# Shaping a minibinder for a Nocardia DUF6968 protein

The target is a DUF6968 family protein from Nocardia xishanensis.

Target sequence: MSAIPGGVIASKGVAGDGREMFIEVDRPAEVDGGARCGFRIDGRGEWSVPGVDGLAALYAALLRVGELLAQAKAAAGHIRFAGPAERGVPMSAVEEAVIGVDGIVAGRAFEFDGREHTVWIGRPFAHENGSIMLCPFVVDDREQAVASGWDGIGALLTALRMISAWLCLPEDWPLTCPPLRADTTST

Starting minibinder sequence: NDEELLIEYFGINFYSALIRNSDVEEELKKIFEILLKTYKKTKDFDLVQDISIKELRKLFKKKKQ

Predicted complex (target, then binder):
Amino acid sequence: MSAIPGGVIASKGVAGDGREMFIEVDRPAEVDGGARCGFRIDGRGEWSVPGVDGLAALYAALLRVGELLAQAKAAAGHIRFAGPAERGVPMSAVEEAVIGVDGIVAGRAFEFDGREHTVWIGRPFAHENGSIMLCPFVVDDREQAVASGWDGIGALLTALRMISAWLCLPEDWPLTCPPLRADTTST
Amino acid sequence: NDEELLIEYFGINFYSALIRNSDVEEELKKIFEILLKTYKKTKDFDLVQDISIKELRKLFKKKKQ
Repeated sequence: MSAIPGGVIASKGVAGDGREMFIEVDRPAEVDGGARCGFRIDGRGEWSVPGVDGLAALYAALLRVGELLAQAKAAAGHIRFAGPAERGVPMSAVEEAVIGVDGIVAGRAFEFDGREHTVWIGRPFAHENGSIMLCPFVVDDREQAVASGWDGIGALLTALRMISAWLCLPEDWPLTCPPLRADTTST
Repeated sequence: NDEELLIEYFGINFYSALIRNSDVEEELKKIFEILLKTYKKTKDFDLVQDISIKELRKLFKKKKQ
């Protein structure tokens, strides 16, 4: 068993057909020339989705999860989604409510419409009062807010969609507006 | 209770929208009414969520001008 804390950043249980489908999404990881975001469905398989950076890989992975959920919903009619699934113990980091260095899941510095922007997205956490998961995000290094979801996967997606709406980005952001390269002067 | 469910979920996102633009409360109320009506009719939360993001995008676009 891996002892790497924070590997899974979000999960979702879906009940249907008398069987439970459990989805886990991993923190995006840098690889040569980009990033990859893994997810798995218990008893079904594992996937690794590439992106130009962690934000793109994460979003692409969330879209693939959404496609799988839509297929399951269609196949079994109106399936009620299970609430947030408790992952096993032990968990080394439980409270990541504020985006600090250790709580960052993905981010990007980029240009759109002649303006430079920075965005950061943090690890989803449970709202104290119940069934809502919250995903913290920061826009332009100053505006911190949260987005809601019924689970961590939903909260991550809501955060990305909120950022896109806040900055009036293309609807397929973050698959577009790629990150600014750290070395724009060539070395 | 449909209304309470939507208030709990979208209240958080709308509070975040007020952080961005503190003067859009009336617009957010109008958006919420659209979401509630749609949810009561369809019981399709994914649709309501998509509408909410589209409406917020329209709102922020107007306020950038």

Every structure and outcome here is a computed prediction, and none has been measured in an experiment.

## 1. Glu8Ile/Ser16Leu/Lys61Phe

The binder is modified through Glu8Ile/Ser16Leu/Lys61Phe, and its predicted affinity falls sharply. On the binder's first helix, Ser16 hydrogen-bonds to the backbone of target Val146. Leucine cannot make that bond and only grazes target Ala145. Binder Ile8 keeps the contact with target Ile132, and Phe61, on the third helix, settles against target Cys168. The lost hydrogen bond is a plausible cost, though not isolated here. The starting design remains the running best.

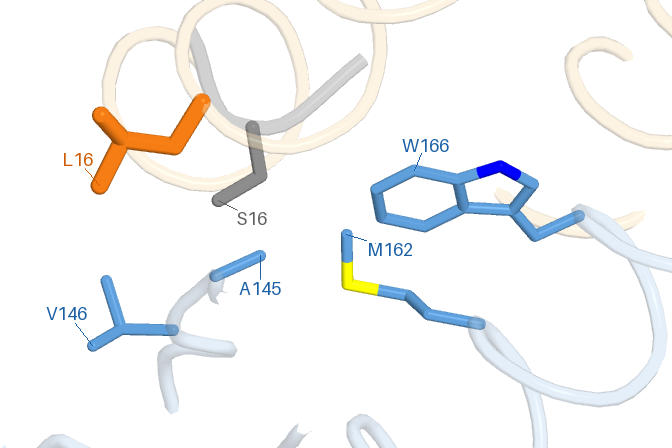
Ser16Leu, with the old side chain in gray, the new one in orange, and target Ala145, Val146, Met162 and Trp166 in blue. In every panel, a dashed line is a polar contact in that particular model; the text follows the consensus of the predictions, so the two can differ.

## 2. Phe45Ser

With Phe45Ser, the modelled association with the target seems to deteriorate. Phe45, on the binder's third helix, rests against target Trp150, which the small, polar serine hardly reaches. Binder Leu6 picks up a contact with that tryptophan, but apparently cannot replace a broad aromatic ring. Phe45 stays.

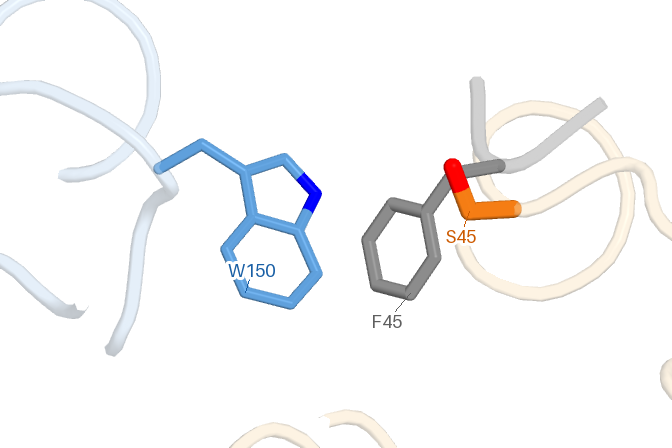
Phe45Ser beside target Trp150.

## 3. Ile53Val

Applied to the running best, Ile53Val is predicted to strongly disfavor binding. Both side chains lie against target Arg161 from the binder's third helix, so the contacts do not explain the large drop. Valine is one carbon smaller and may fill the space less snugly. Ile53 is retained.

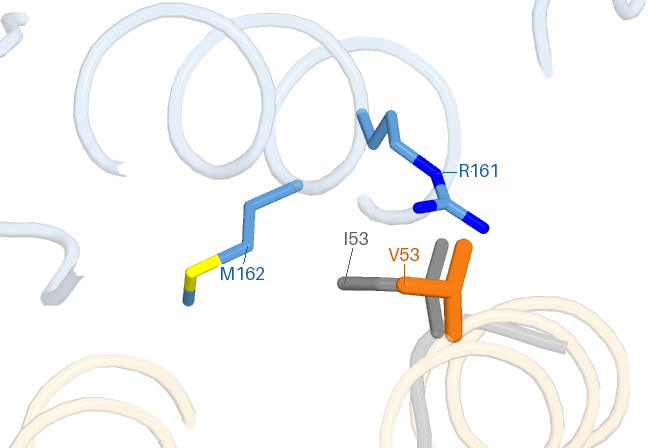
Ile53Val near target Arg161 and Met162.

## 4. Arg20Phe

Once Arg20Phe is in the sequence, affinity is expected to be higher. Arg20, on the binder's first helix, forms a salt bridge with target Glu143 and a hydrogen bond to the backbone of target Trp166, but sits close to the like charge of target Arg142.

Phenylalanine gives up those bonds, nestles against target Arg142, Trp166 and Leu167, and hydrogen-bonds to Arg142 through its own backbone. Less repulsion and more nonpolar contact probably outweigh the losses. This variant becomes the running best.

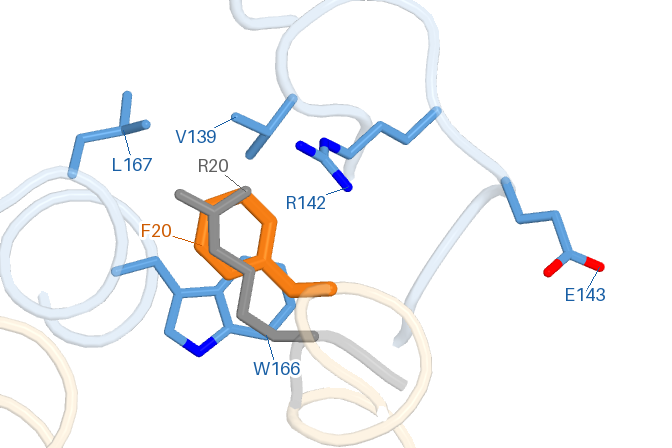
Arg20Phe among target Val139, Arg142, Glu143, Trp166 and Leu167.

## 5. Phe20Ile/Phe60Arg/Lys61Tyr

The Phe20Ile/Phe60Arg/Lys61Tyr variant loses predicted affinity. Binder Ile20 keeps the backbone hydrogen bond and still meets target Trp166, but lacks the ring's packing against target Arg142 and Leu167. On the binder's third helix, Arg60 adds a hydrogen bond to the backbone of target Trp166, while Tyr61 remains peripheral. Reduced coverage at position 20 may contribute, and the variant is set aside.

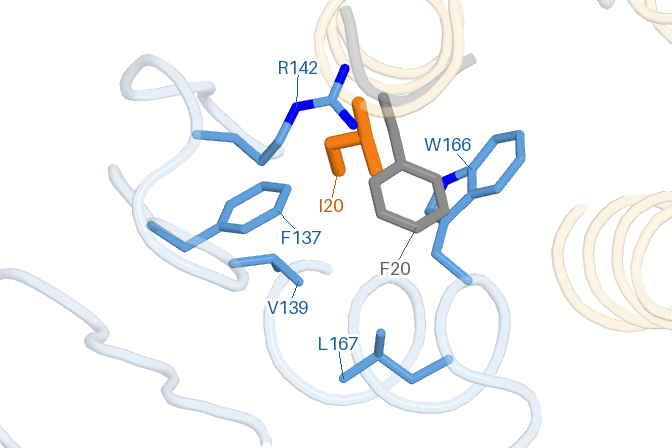
Phe20Ile with target Arg142, Trp166 and Leu167 nearby.

## 6. Asn13Ile/Ser16Asn/Phe60Met

The binder takes on Asn13Ile/Ser16Asn/Phe60Met, and its computed affinity falls steeply. Asn13, on the binder's first helix, hydrogen-bonds to both the backbone and side chain of target Ser148, which isoleucine's side chain cannot do. Binder Asn16 finds no stable partner, so the bond to target Val146 also disappears, while Met60 keeps the contact with target Trp166. Losing these polar anchors is a likely cause. Nothing is carried forward.

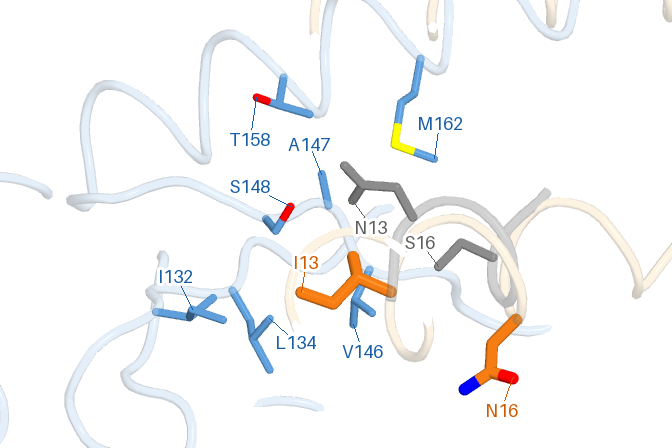
Asn13Ile and Ser16Asn facing target Val146, Ala147, Ser148 and Met162.

## 7. Asn13Ile/Ser16Asn/Ala17Ser

With Asn13Ile/Ser16Asn/Ala17Ser, the predicted association seems to hold. Binder Ile13 again gives up the bonds to target Ser148, but now lies against target Thr158 and Met162. Binder Asn16 reaches the backbone of target Val146, and neighboring Ser17 adds a hydrogen bond to target Trp166, which alanine only brushed.

The same substitutions at 13 and 16 thus fare very differently with Ala17Ser than with Phe60Met, suggesting that context matters. The running best is unchanged.

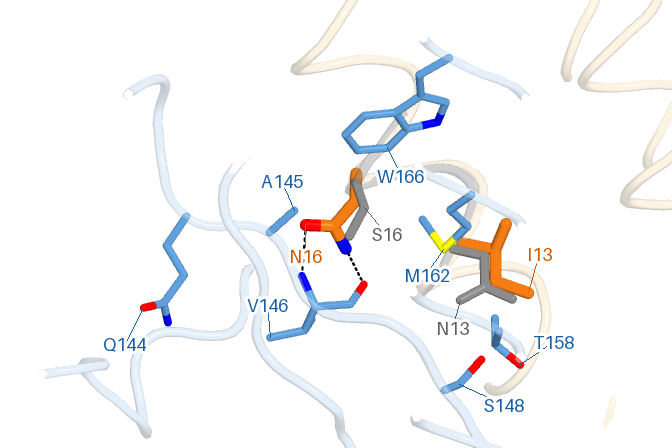
Ser16Asn and Asn13Ile alongside target Ala145, Val146, Ser148, Thr158, Met162 and Trp166.

## 8. Phe45Val/Phe60Tyr/Lys61Arg

Applied to the running best, Phe45Val/Phe60Tyr/Lys61Arg heavily disfavors modelled binding. Valine at binder position 45 falls almost out of reach of target Trp150, as serine did in variant 2. Binder Tyr60 meets target Ala165 and Trp166, and Arg61 only skims target Cys168. Being nonpolar may not be enough at position 45, although the other substitutions could share the blame. All are dropped.

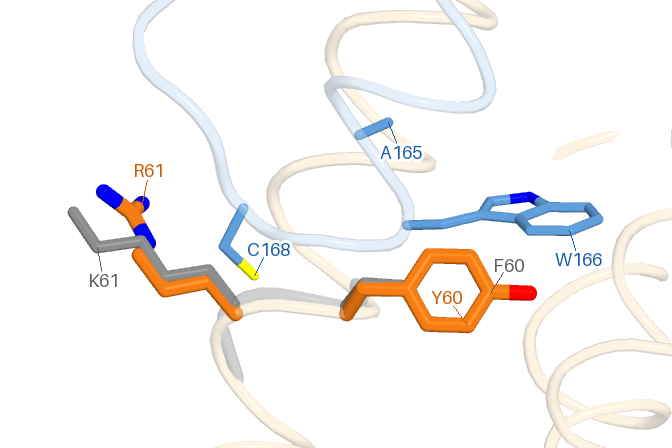
Phe60Tyr and Lys61Arg near target Ala165, Trp166 and Cys168.

## 9. Phe20Met/Phe45Ser/Phe60Leu

Once Phe20Met/Phe45Ser/Phe60Leu is in place, predicted affinity is much lower. The binder shifts on the target. Its Met20 trades target Arg142 and Leu167 for Met162, Leu60 meets target Ala165 instead of Trp166, and Ser45 makes a backbone hydrogen bond to target Trp150. Binder Tyr9 also loses its bond to the backbone of target Ser148. Removing these rings together seems to unsettle the fit, and the running best stands.

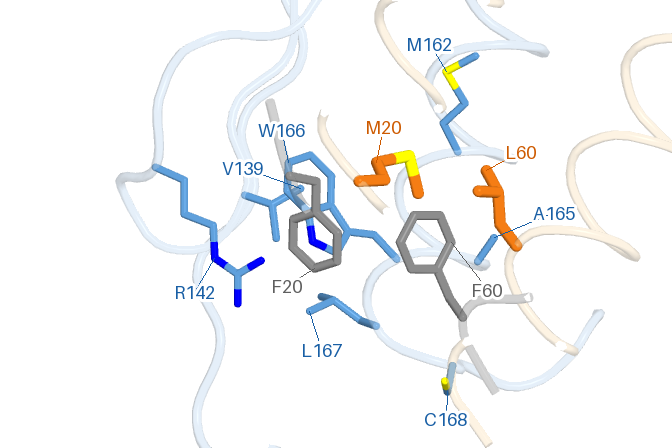
Phe20Met and Phe60Leu with target Arg142, Met162, Ala165, Trp166 and Leu167.

## 10. Leu6Val

The Leu6Val variant keeps about the same predicted affinity. Leu6, on the binder's first helix, has no lasting target contact in the running best, whereas valine touches target Trp150. Elsewhere, the salt bridge between binder Asp50 and target Arg161 is lost. Gains and losses may cancel, and Leu6 stays.

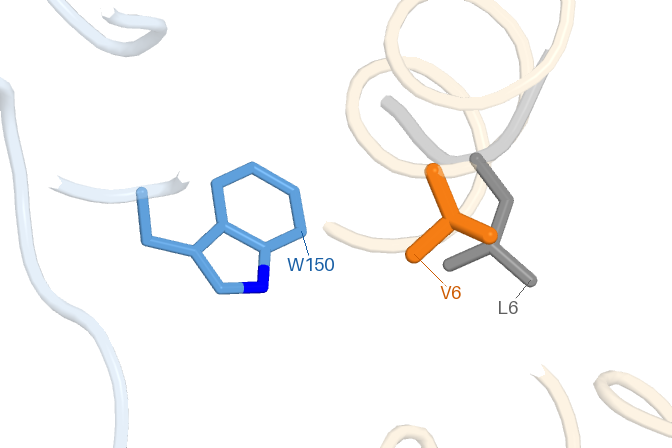
Leu6Val next to target Trp150.

## 11. Glu8Met

The binder is altered through Glu8Met, and its computed affinity holds steady. Methionine preserves this first-helix position's contact with target Ile132 and adds one with target Asn129. The negative charge therefore looks dispensable here, at least when another long side chain takes its place. The running best keeps Glu8.

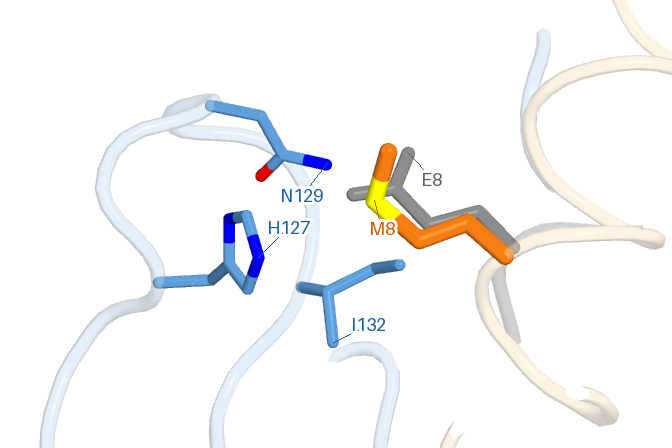
Glu8Met beside target His127, Asn129 and Ile132.

## 12. Tyr9Phe/Asn13Ile/Ile53Met

With Tyr9Phe/Asn13Ile/Ile53Met, the modelled association appears to weaken. On the binder's first helix, Phe9 still lies across target Ser148, Gly149 and Trp150, but lacks the hydroxyl that bonded to the Ser148 backbone. Binder Ile13 also gives up its bonds to that serine. Met53 extends to target Met162, yet the added nonpolar contact apparently does not repay the polar losses. The variant is not kept.

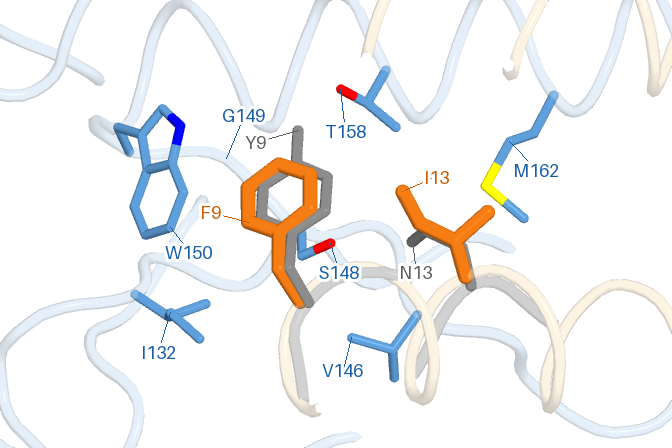
Tyr9Phe and Asn13Ile near target Ser148, Gly149, Trp150, Thr158 and Met162.

## 13. Asn13Met/Ile53Leu/Phe60Tyr

Introduced into the running best, Asn13Met/Ile53Leu/Phe60Tyr is predicted to disfavor binding. Binder Met13 retains contact with target Met162 but loses the hydrogen bonds to target Ser148. Binder Leu53 and Tyr60 keep their predecessors' partners, with Leu53 also reaching Met162. Position 13 shows the clearest loss, though variant 7 indicates that those bonds can be spared in some settings. The running best stands.

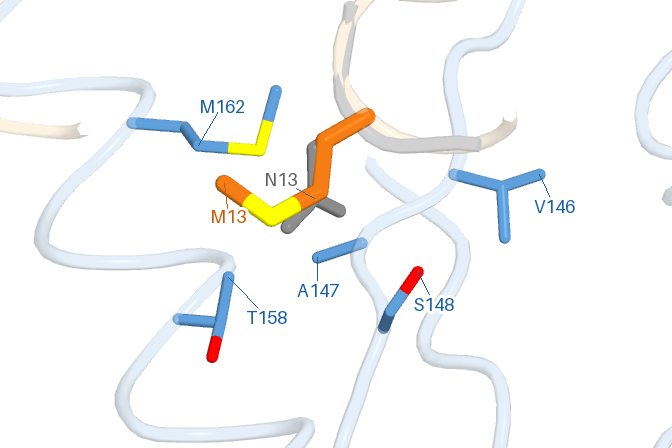
Asn13Met facing target Ser148, Thr158 and Met162.

## 14. Leu5Glu/Glu8Ala/Ala17Glu

Once Leu5Glu/Glu8Ala/Ala17Glu is in the sequence, affinity is expected to be far lower. Leu5, early in the binder's first helix, leans on target Trp150, which the charged glutamate scarcely touches. Binder Ala8 no longer reaches target Ile132. Glu17 gains a hydrogen bond to target Trp166, but the packing lost at the start of the helix probably matters more. None of these is retained.

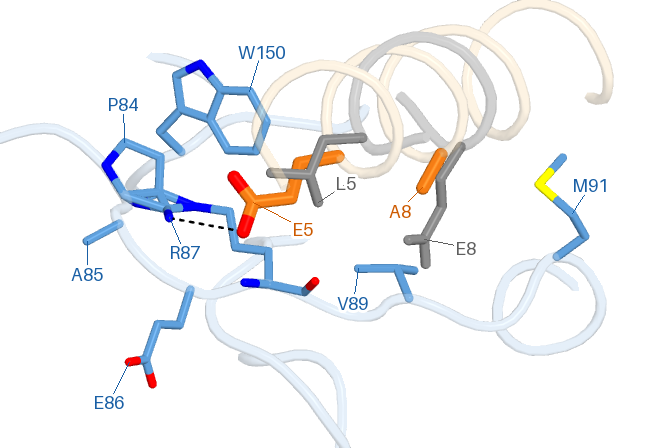
Leu5Glu and Glu8Ala with target Ala85, Glu86, Arg87 and Trp150.

## 15. Ala17Ser/Phe32Leu/Phe60Met

The Ala17Ser/Phe32Leu/Phe60Met variant gains predicted affinity. Binder Ser17 sits against target Trp166 and hydrogen-bonds to it, a role suited to a small hydroxyl side chain. The flexible Met60 covers target Ala165 as well as Trp166, and binder Leu56 also gains contact with Ala165. Position 32, on the binder's second helix, has no persistent target contact before or after.

No single substitution can take the credit, since Ala17Ser also appears in neutral variant 7 and Phe60Met in the much poorer variant 6. All three pass into the new running best.

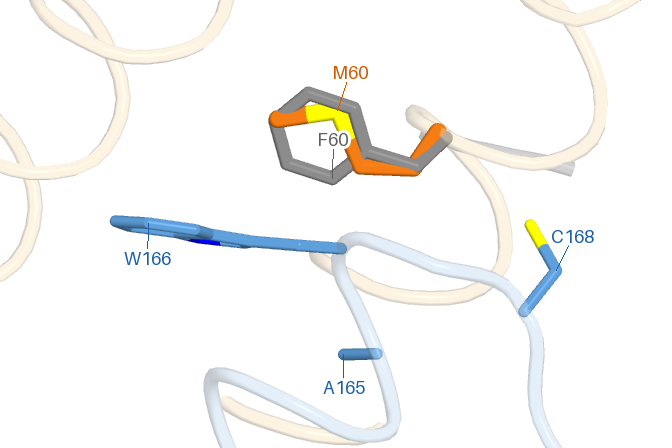
Phe60Met beside target Ala165, Trp166 and Cys168.

## 16. Leu5Val

The binder is changed through Leu5Val, and its predicted affinity drops sharply. In the running best, Leu5 spans target Ser131, Ile132 and Trp150. The shorter valine keeps Trp150 and meets target Ile79, but loses the other two. Farther along the helix, binder Phe20 loses its bond to target Arg142 and its contact with target Leu167, suggesting that leucine's reach helps seat the whole helix. Leu5 stays.

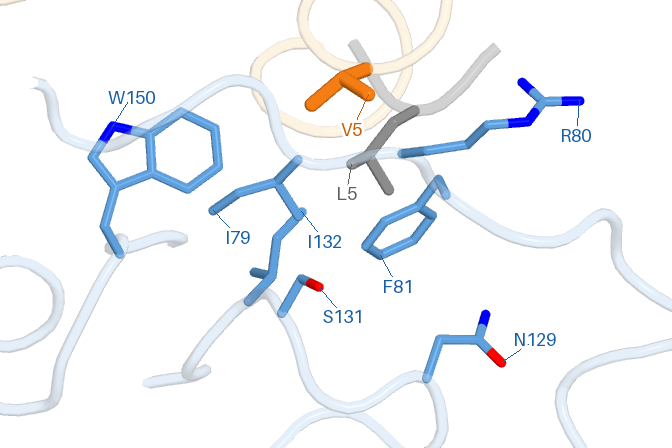
Leu5Val among target Ile79, Ser131, Ile132 and Trp150.

## 17. Gln49Asp

With Gln49Asp, the computed association seems to deteriorate. Gln49, on the binder's third helix, hydrogen-bonds to target Thr158. Aspartate is probably too short to keep that bond, and it only brushes target Arg161 without forming a salt bridge. The bond from binder Ser17 to target Trp166 disappears too. Gln49 is retained.

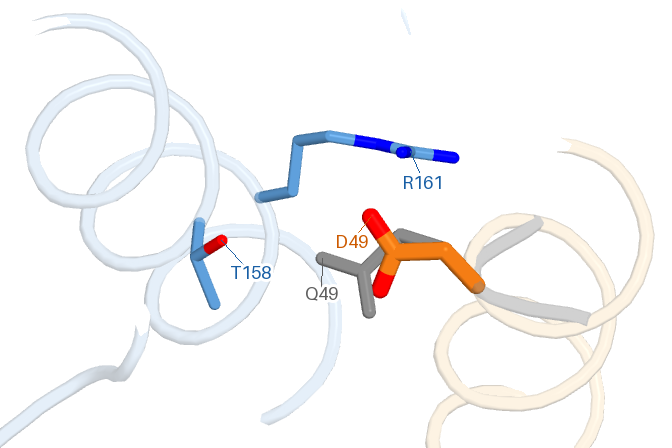
Gln49Asp near target Thr158 and Arg161.

## What this target wants from a binder

The best design overall is variant 15, which carries Ala17Ser/Arg20Phe/Phe32Leu/Phe60Met. It is predicted to bind far better than the starting design, with a confidently modelled interface.

Final sequence: NDEELLIEYFGINFYSSLIFNSDVEEELKKILEILLKTYKKTKDFDLVQDISIKELRKLMKKKKQ

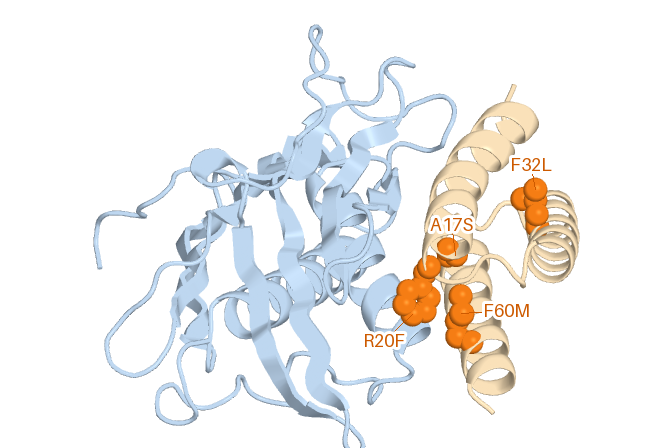
The final complex, with the target in pale blue, the binder in pale orange and the side chains that differ from the start as orange spheres.

The binder's first and third helices carry the interface. On the first, the predictions favor leucine at position 5 against target Trp150 and Ile132, followed by side chains that hydrogen-bond to the target's strand: Tyr9 and Asn13 to Ser148, and Ser16 to Val146. At position 20, they favor phenylalanine over a positive charge beside target Arg142, the only gain traced to a single substitution. Binder positions 6 and 8 tolerate valine and methionine, respectively.

On the third helix, the predictions favor an aromatic ring at 45 against target Trp150, glutamine at 49 to reach target Thr158, and isoleucine at 53 against target Arg161. Around target Trp166, binder Ser17 and Met60 are favored as part of a set that includes Leu32.

The clearest thing to avoid is shortening a well-seated side chain, since Leu5Val, Phe45Ser, Gln49Asp and Ile53Val each lower predicted affinity on their own. Combinations that replace the binder's strand-facing polar groups with nonpolar ones also usually fare worse, and at best break even.